Substitutions in a nanobody modelled against GlcE

The starting design was a 122-residue nanobody (VHH) set against two helical stretches of glycolate oxidase subunit GlcE from Alphaproteobacteria. All structures and effects on binding described here were computed, and none has been tested by experiment. Residues are numbered sequentially along each chain, without an antibody numbering scheme.

Target: MKHAGPAALDALAPLLEAIRARPGLTERKPGVFYRKHQAWLHFHEDPAGLFADLKVEGDWKRFDVTDAAGGVALVACLDAEIGA

Starting design: QVQLVESGGGLVQAGGSLRLSCAASGSIDLIDVFGWYRQAPGKQRELVAVIDRDGNTYYADSVEGRSTISSDNAKNTVYLQLSSLKPEDTAVYYCNALILGPRGPFDFPSYWGQGTQVTVSS

This is the structural model for those sequences.
């Protein structure tokens, strides 16, 4: 599994635009987001699909974001973390 | 506009099962994603399960292996089957519907049902 490349980021564009609209995030590289000066959300690609790693209560949680269901799940979790 | 009505909640013993239903009406052809959320007293509302138009699903870790989300397009109804219920599953369960928009999937207001109470006794 490797960091998402340009083609993978293009496929994730609707999801990335939704994430960019949230407050308090800094996108230091395409698809790599910091919150409160710490690495917080980033994306990977793999032959099995597209994946996001989100910092939840100090641990990394992985979401399969290949499909809309996973993208919705990711955003729901990140919104809960932002509101916590 | 979309209306969502949940049903199927109730009191159940630990280890038991329930099937929650969410009947959708209105502009339902526009809906891309249905979800089930729950909120226990004093806690934030949390995601339980999601199903998209293509049938792909996601389950929260807390219910994975113990829940199944499904849809019946003929009845415009989404179901959440819960099994091996624990007291920790006690919450109000809410159905949610989302339309994916041009500025990303989450810029449109989502639609929520009124909730159905699930209570699991030990």

Much of the binder lay along the target's alanine-rich helix running from Ala68. Binder Val33 in CDR1 and Leu98 in CDR3 touched target Val72, while framework Tyr37 and Leu47 covered target Ala76. In CDR2, binder Val50, Asp52, Asn56 and Tyr58 gathered around the start of that helix. CDR3 Pro105 and Phe106 reached target Ala18 on the other helix, and framework Asp61 formed a salt bridge with target Lys61. Each candidate made one substitution in the running best, initially this design.

Y58M replaced the CDR2 tyrosine that rested on target Phe63 and Ala73. The binder with Y58M was predicted to bind about as avidly as the running best, and the substitution was not kept. Methionine left Phe63 but touched target Ala69, Gly70 and Ala73. Elsewhere, binder Phe106 gained target Leu15 and Gly71, and binder Asp107 paired with target Arg22. The aromatic ring at 58 seemed dispensable.

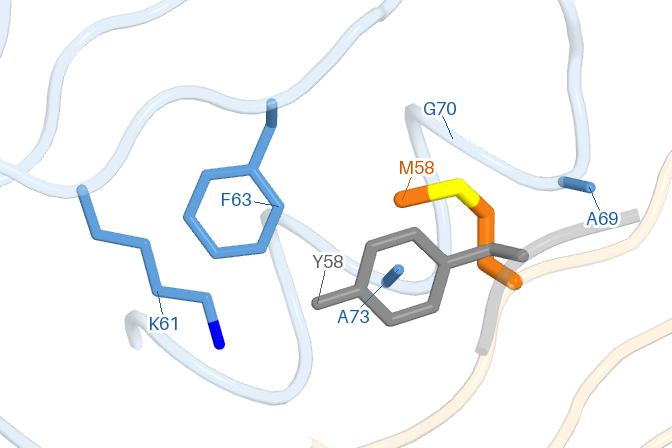
Y58M near target Phe63, Ala69, Gly70 and Ala73, with the old side chain gray, the new one orange and target residues blue. Dashes in these pictures mark polar contacts in a single prediction; the text counts only contacts that most of the models share.

V50F enlarged a CDR2 valine lying against target Ala69 and Val72. In the prediction, it severely hindered binding and was discarded. The complex could not be modelled reliably. Probably a phenyl ring had no room where the helix lay so close.

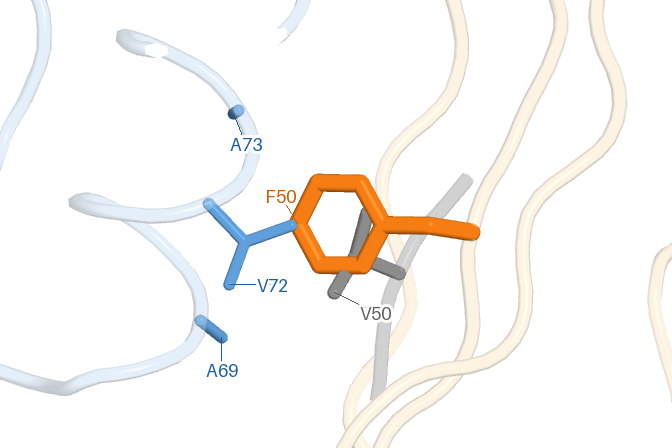
V50F beside target Ala69, Val72 and Ala73.

N56R changed the CDR2 asparagine touching target Asp67. Weaker binding was computed, so Asn56 stayed. Arginine kept the contact and added a salt bridge to Asp67, and binder Phe106 again reached target Leu15 and Gly71. These gains did not explain the decline, although an exposed salt bridge may not repay the cost of immobilizing a long side chain.

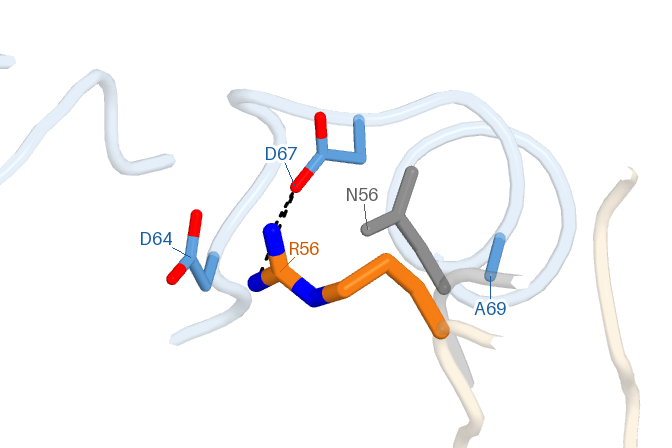
N56R with target Asp64, Asp67 and Ala69.

F106D substituted the CDR3 phenylalanine that contacted target Ala18, Val72 and Val75. With it, the modelled binder gripped the target far worse, and it was dropped. No dependable placement emerged. The ring had bridged nonpolar surfaces on both helices, where a small, charged carboxylate would likely fill little space and be costly to bury.

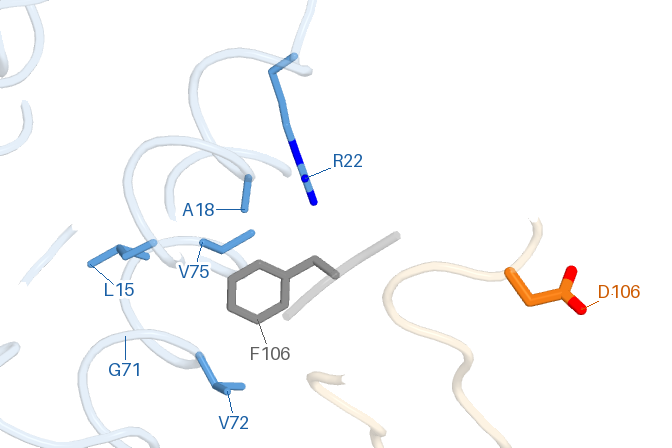
F106D, laid onto the earlier design's pose, among target Leu15, Ala18, Val72 and Val75.

D52Y replaced the CDR2 aspartate that touched target Ala68 and Ala69 and hydrogen-bonded to the Ala69 backbone. This candidate was expected to bind far less avidly than the running best and was set aside. Its position on the target was uncertain. The first turn of a helix exposes backbone NH groups that suit a carboxylate, and tyrosine presumably could not reproduce that pairing.

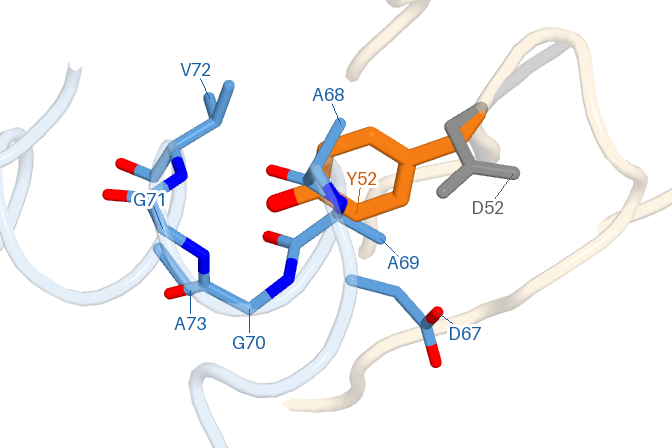
D52Y, laid onto the earlier design's pose, near target Asp67, Ala68 and Ala69.

D52T put a small polar residue at the same site beside target Ala68 and Ala69. It was predicted to hinder binding greatly, and aspartate was retained. Again the model settled on no clear arrangement. Since threonine is compact, bulk alone seemed unlikely to account for the sensitivity here.

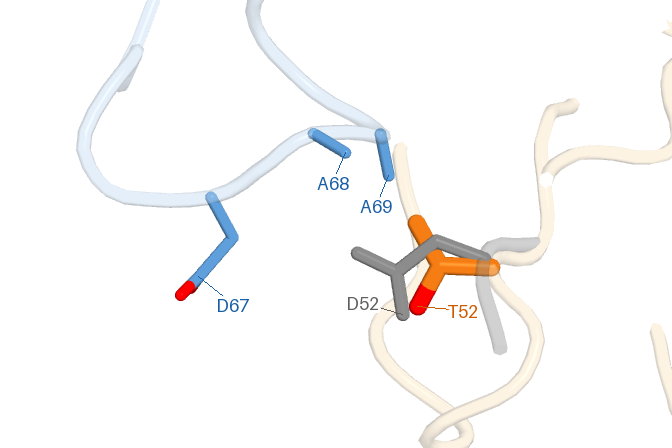
D52T, laid onto the earlier design's pose, beside target Asp67, Ala68 and Ala69.

F108I changed a CDR3 phenylalanine with no consistent target contact. Tighter binding was computed, and this candidate became the running best. Isoleucine did not engage the target either, so the contacts offered no explanation. An effect on the shape of CDR3 was possible.

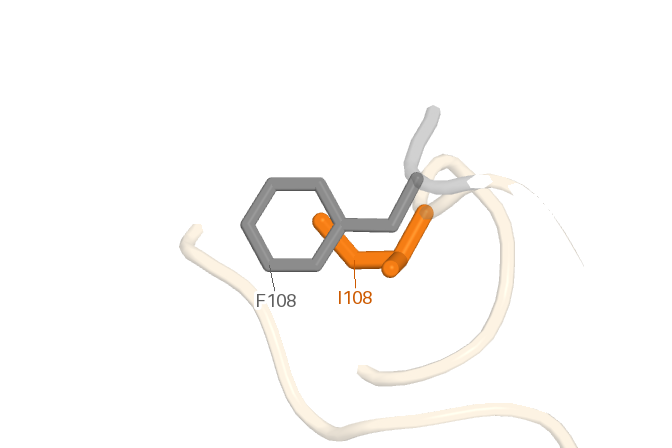
F108I, with no target residue close enough to be drawn.

D52T was then made alongside Ile108, replacing the aspartate bonded to the target's Ala69 backbone. The binder was predicted to grip far worse, and the substitution was rejected. This time threonine could be seen touching target Ala68 and Ala69, and binder Tyr58 also reached Ala69, but the hydrogen bond was gone. Simple contact apparently could not replace it.

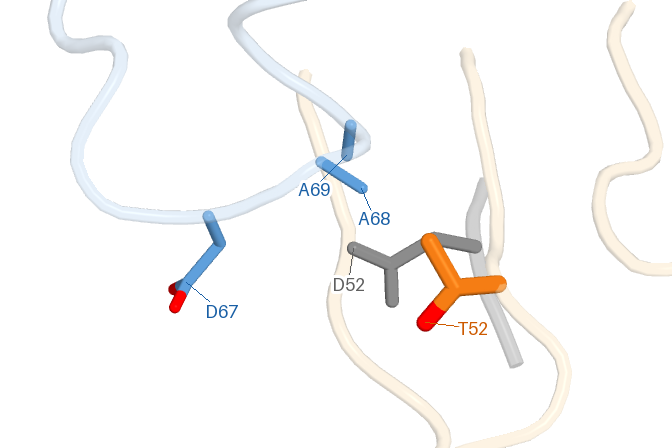
D52T with target Asp67, Ala68 and Ala69.

D52A trimmed the same aspartate, with its packing and hydrogen bond at target Ala69, to a methyl group. The candidate was expected to bind far less avidly than the running best and was not kept. Alanine only grazed Ala69 and made no hydrogen bond, consistent with a need for the carboxylate.

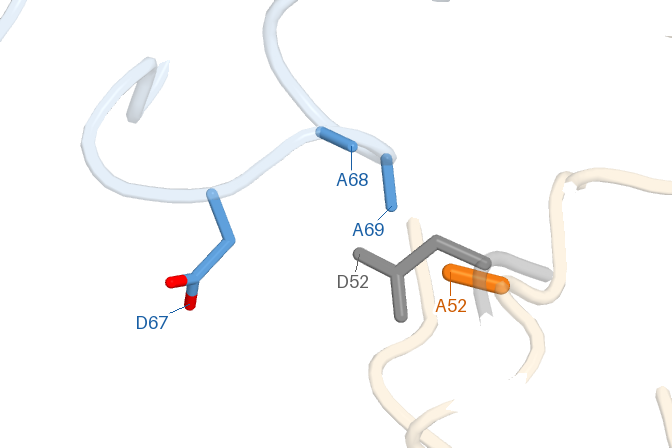
D52A near target Asp67, Ala68 and Ala69.

V33A shortened the CDR1 valine resting on target Val72. It was roughly binding-neutral in the prediction, so valine stayed. Alanine scarcely reached Val72, but binder Val50 picked up that contact and binder Phe106 formed a backbone hydrogen bond with target Arg22. These adjustments may have offset the loss.

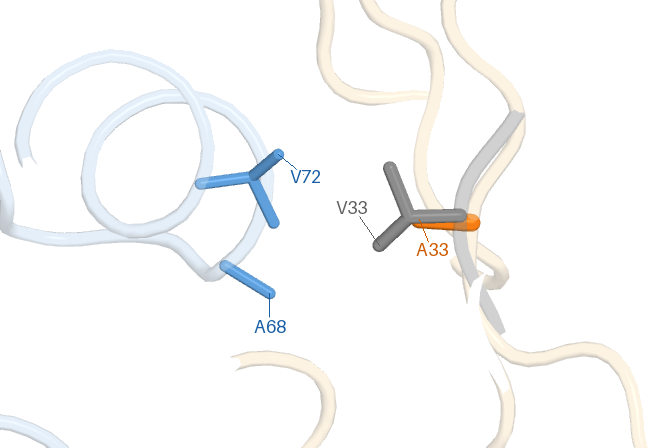
V33A facing target Ala68 and Val72.

D52E lengthened the acidic side chain that met target Ala68 and Ala69. Weaker binding was computed, and it was not adopted. Glutamate preserved both contacts and the backbone hydrogen bond, which may be why the loss was milder than with other replacements here. However, its charge lay close to target Asp67. Binder Val33 lost target Val72 as Val50 gained it, and binder Asn56 lost Asp67, suggesting that the extra length disturbed the fit.

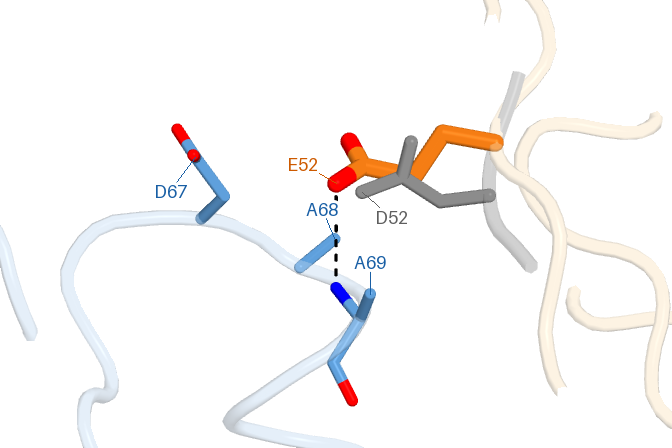
D52E beside target Asp67, Ala68 and Ala69.

L98A reduced a CDR3 leucine that by now only brushed target Val72. The modelled binder gripped the target better, and Ala98 joined Ile108 in the running best. Alanine had no persistent contact of its own, but binder Arg103 gained target Ala18, and binder Phe106 gained target Val75 and a backbone hydrogen bond with target Arg22. Removing bulk may have let the loop settle closer.

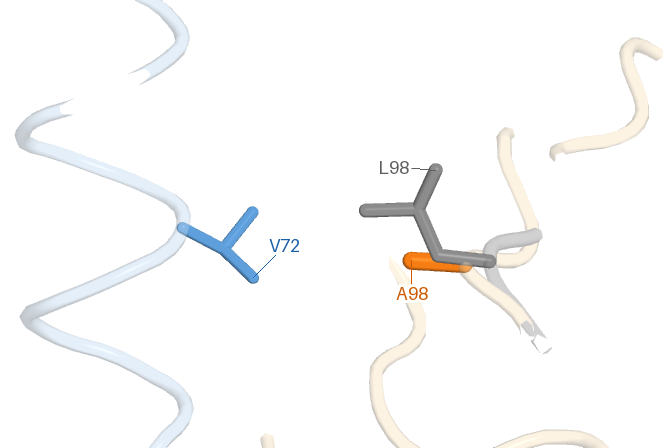
L98A with target Val72.

R103L replaced the CDR3 arginine lying against target Glu17 and Ala18. The candidate was predicted to bind about as avidly as the running best, which stayed unchanged. Leucine touched only Glu17, and the hydrogen bond from binder Phe106 to target Arg22 disappeared. Neither that bond nor the positive charge at 103 appeared essential.

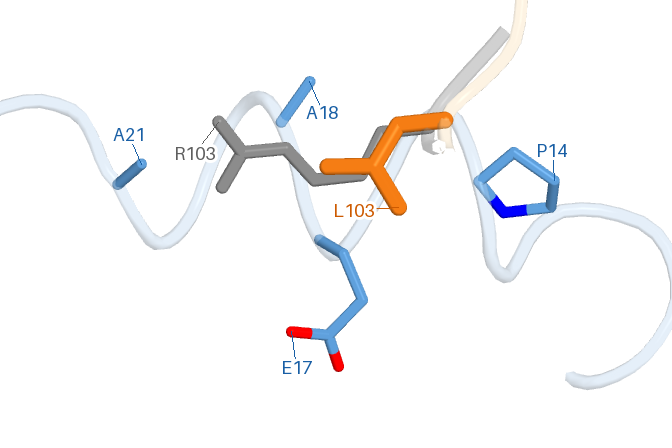
R103L near target Pro14, Glu17, Ala18 and Ala21.

D107Y changed a CDR3 aspartate that touched target Ala18 and formed a salt bridge with target Arg22. It hindered binding in the prediction and was discarded. Tyrosine lay instead against target Pro14, Leu15, Gly71, Val72 and Val75, while binder Arg103 lost target Glu17 and Ala18 and binder Pro105 lost target Val72. The new ring probably rearranged the loop, at a cost in existing contacts that its own packing did not cover.

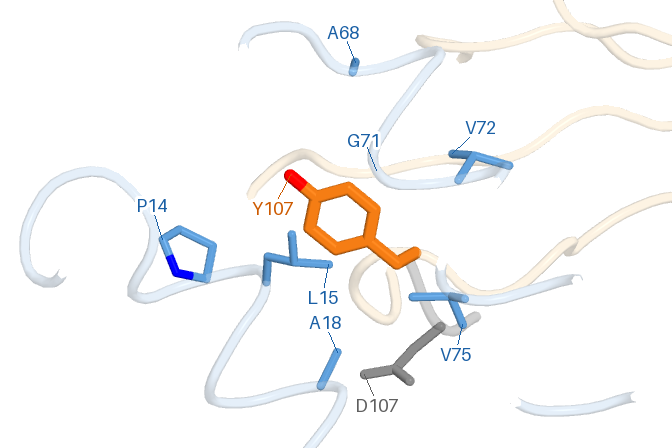
D107Y, with the old binder laid onto the new pose, among target Pro14, Leu15, Gly71, Val72 and Val75.

D52L replaced the aspartate that now hydrogen-bonded to the backbone of both target Ala68 and Ala69. Much weaker binding was computed, and the substitution was dropped. No trustworthy complex was obtained. Leucine resembles aspartate in shape but cannot accept hydrogen bonds through its side chain, which again pointed to the polar interaction.

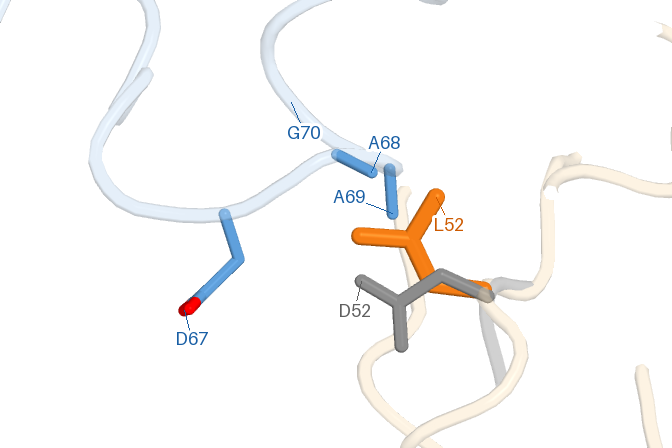
D52L, laid onto the earlier design's pose, near target Asp67, Ala68, Ala69 and Gly70.

Y58R exchanged the CDR2 tyrosine that touched target Phe63 and Ala73 and, in this design, hydrogen-bonded to target Lys61. The binder was predicted to grip better and became the running best. Arginine lay along target Ala69, Gly70 and Ala73, as methionine had, but also formed salt bridges with target Asp64 and Asp67 and a hydrogen bond to the Asp64 backbone. These polar additions likely supplied the gain, even though binder Asp52 now sat near the like charge of Asp67.

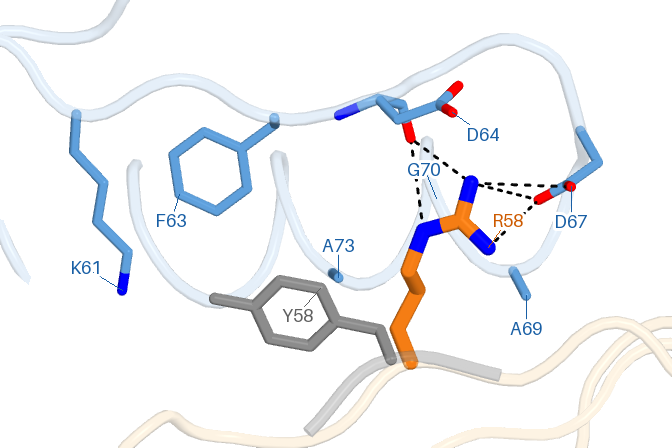
Y58R with target Phe63, Asp64, Asp67, Ala69, Gly70 and Ala73.

D52T was made in this Arg58 design, where the aspartate bonded to the target's Ala69 backbone while lying near target Asp67. The candidate was expected to bind far less avidly than the running best and was rejected. Threonine hardly met Ala69. Binder Val33, Asn56 and Arg58 lost target Ala68, Asp67 and Ala73, respectively, although binder Ala98 gained target Val72 and binder Phe106 gained Ala68. Keeping the hydrogen bond seemed to matter more than relieving any repulsion.

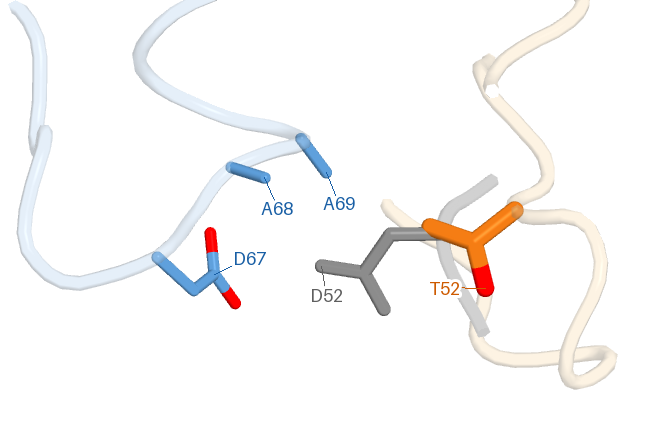
D52T beside target Asp67, Ala68 and Ala69.

The best design overall carried Y58R, L98A and F108I. It had a confidently modelled interface and was predicted to bind far better than the starting design.

Final design: QVQLVESGGGLVQAGGSLRLSCAASGSIDLIDVFGWYRQAPGKQRELVAVIDRDGNTRYADSVEGRSTISSDNAKNTVYLQLSSLKPEDTAVYYCNAAILGPRGPFDIPSYWGQGTQVTVSS

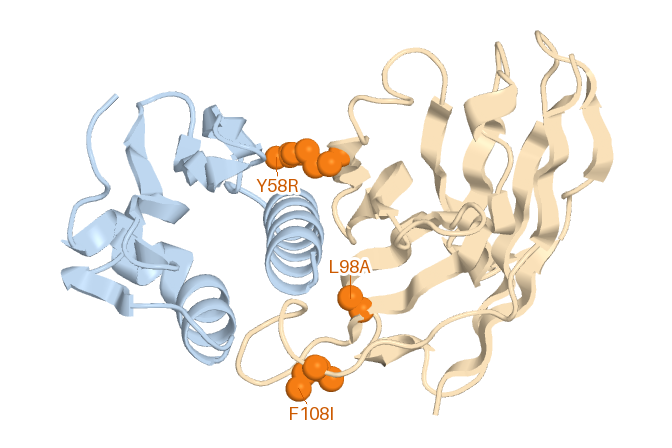
The final complex, with the target pale blue, the binder pale orange and the side chains that differ from the start as orange spheres.

The predictions favored aspartate at binder position 52 to meet the backbone at the start of the target helix, and arginine at 58 to lie along that helix and reach target Asp64 and Asp67. They favored phenylalanine at 106, which finally covered target Pro14, Leu15, Gly71, Val72 and Val75, and a compact valine at 50. Alanine at 98 and isoleucine at 108 were preferred, apparently for indirect reasons, while positions 33 and 103 tolerated the changes tried. Binder Tyr37, Leu47 and Asp61 remained in the interface but were never varied. The models argued against every replacement tried for Asp52, a ring at 50, an acid at 106, arginine at 56 and tyrosine at 107. As the last two showed, a new salt bridge or a broader contact patch did not by itself improve predicted binding.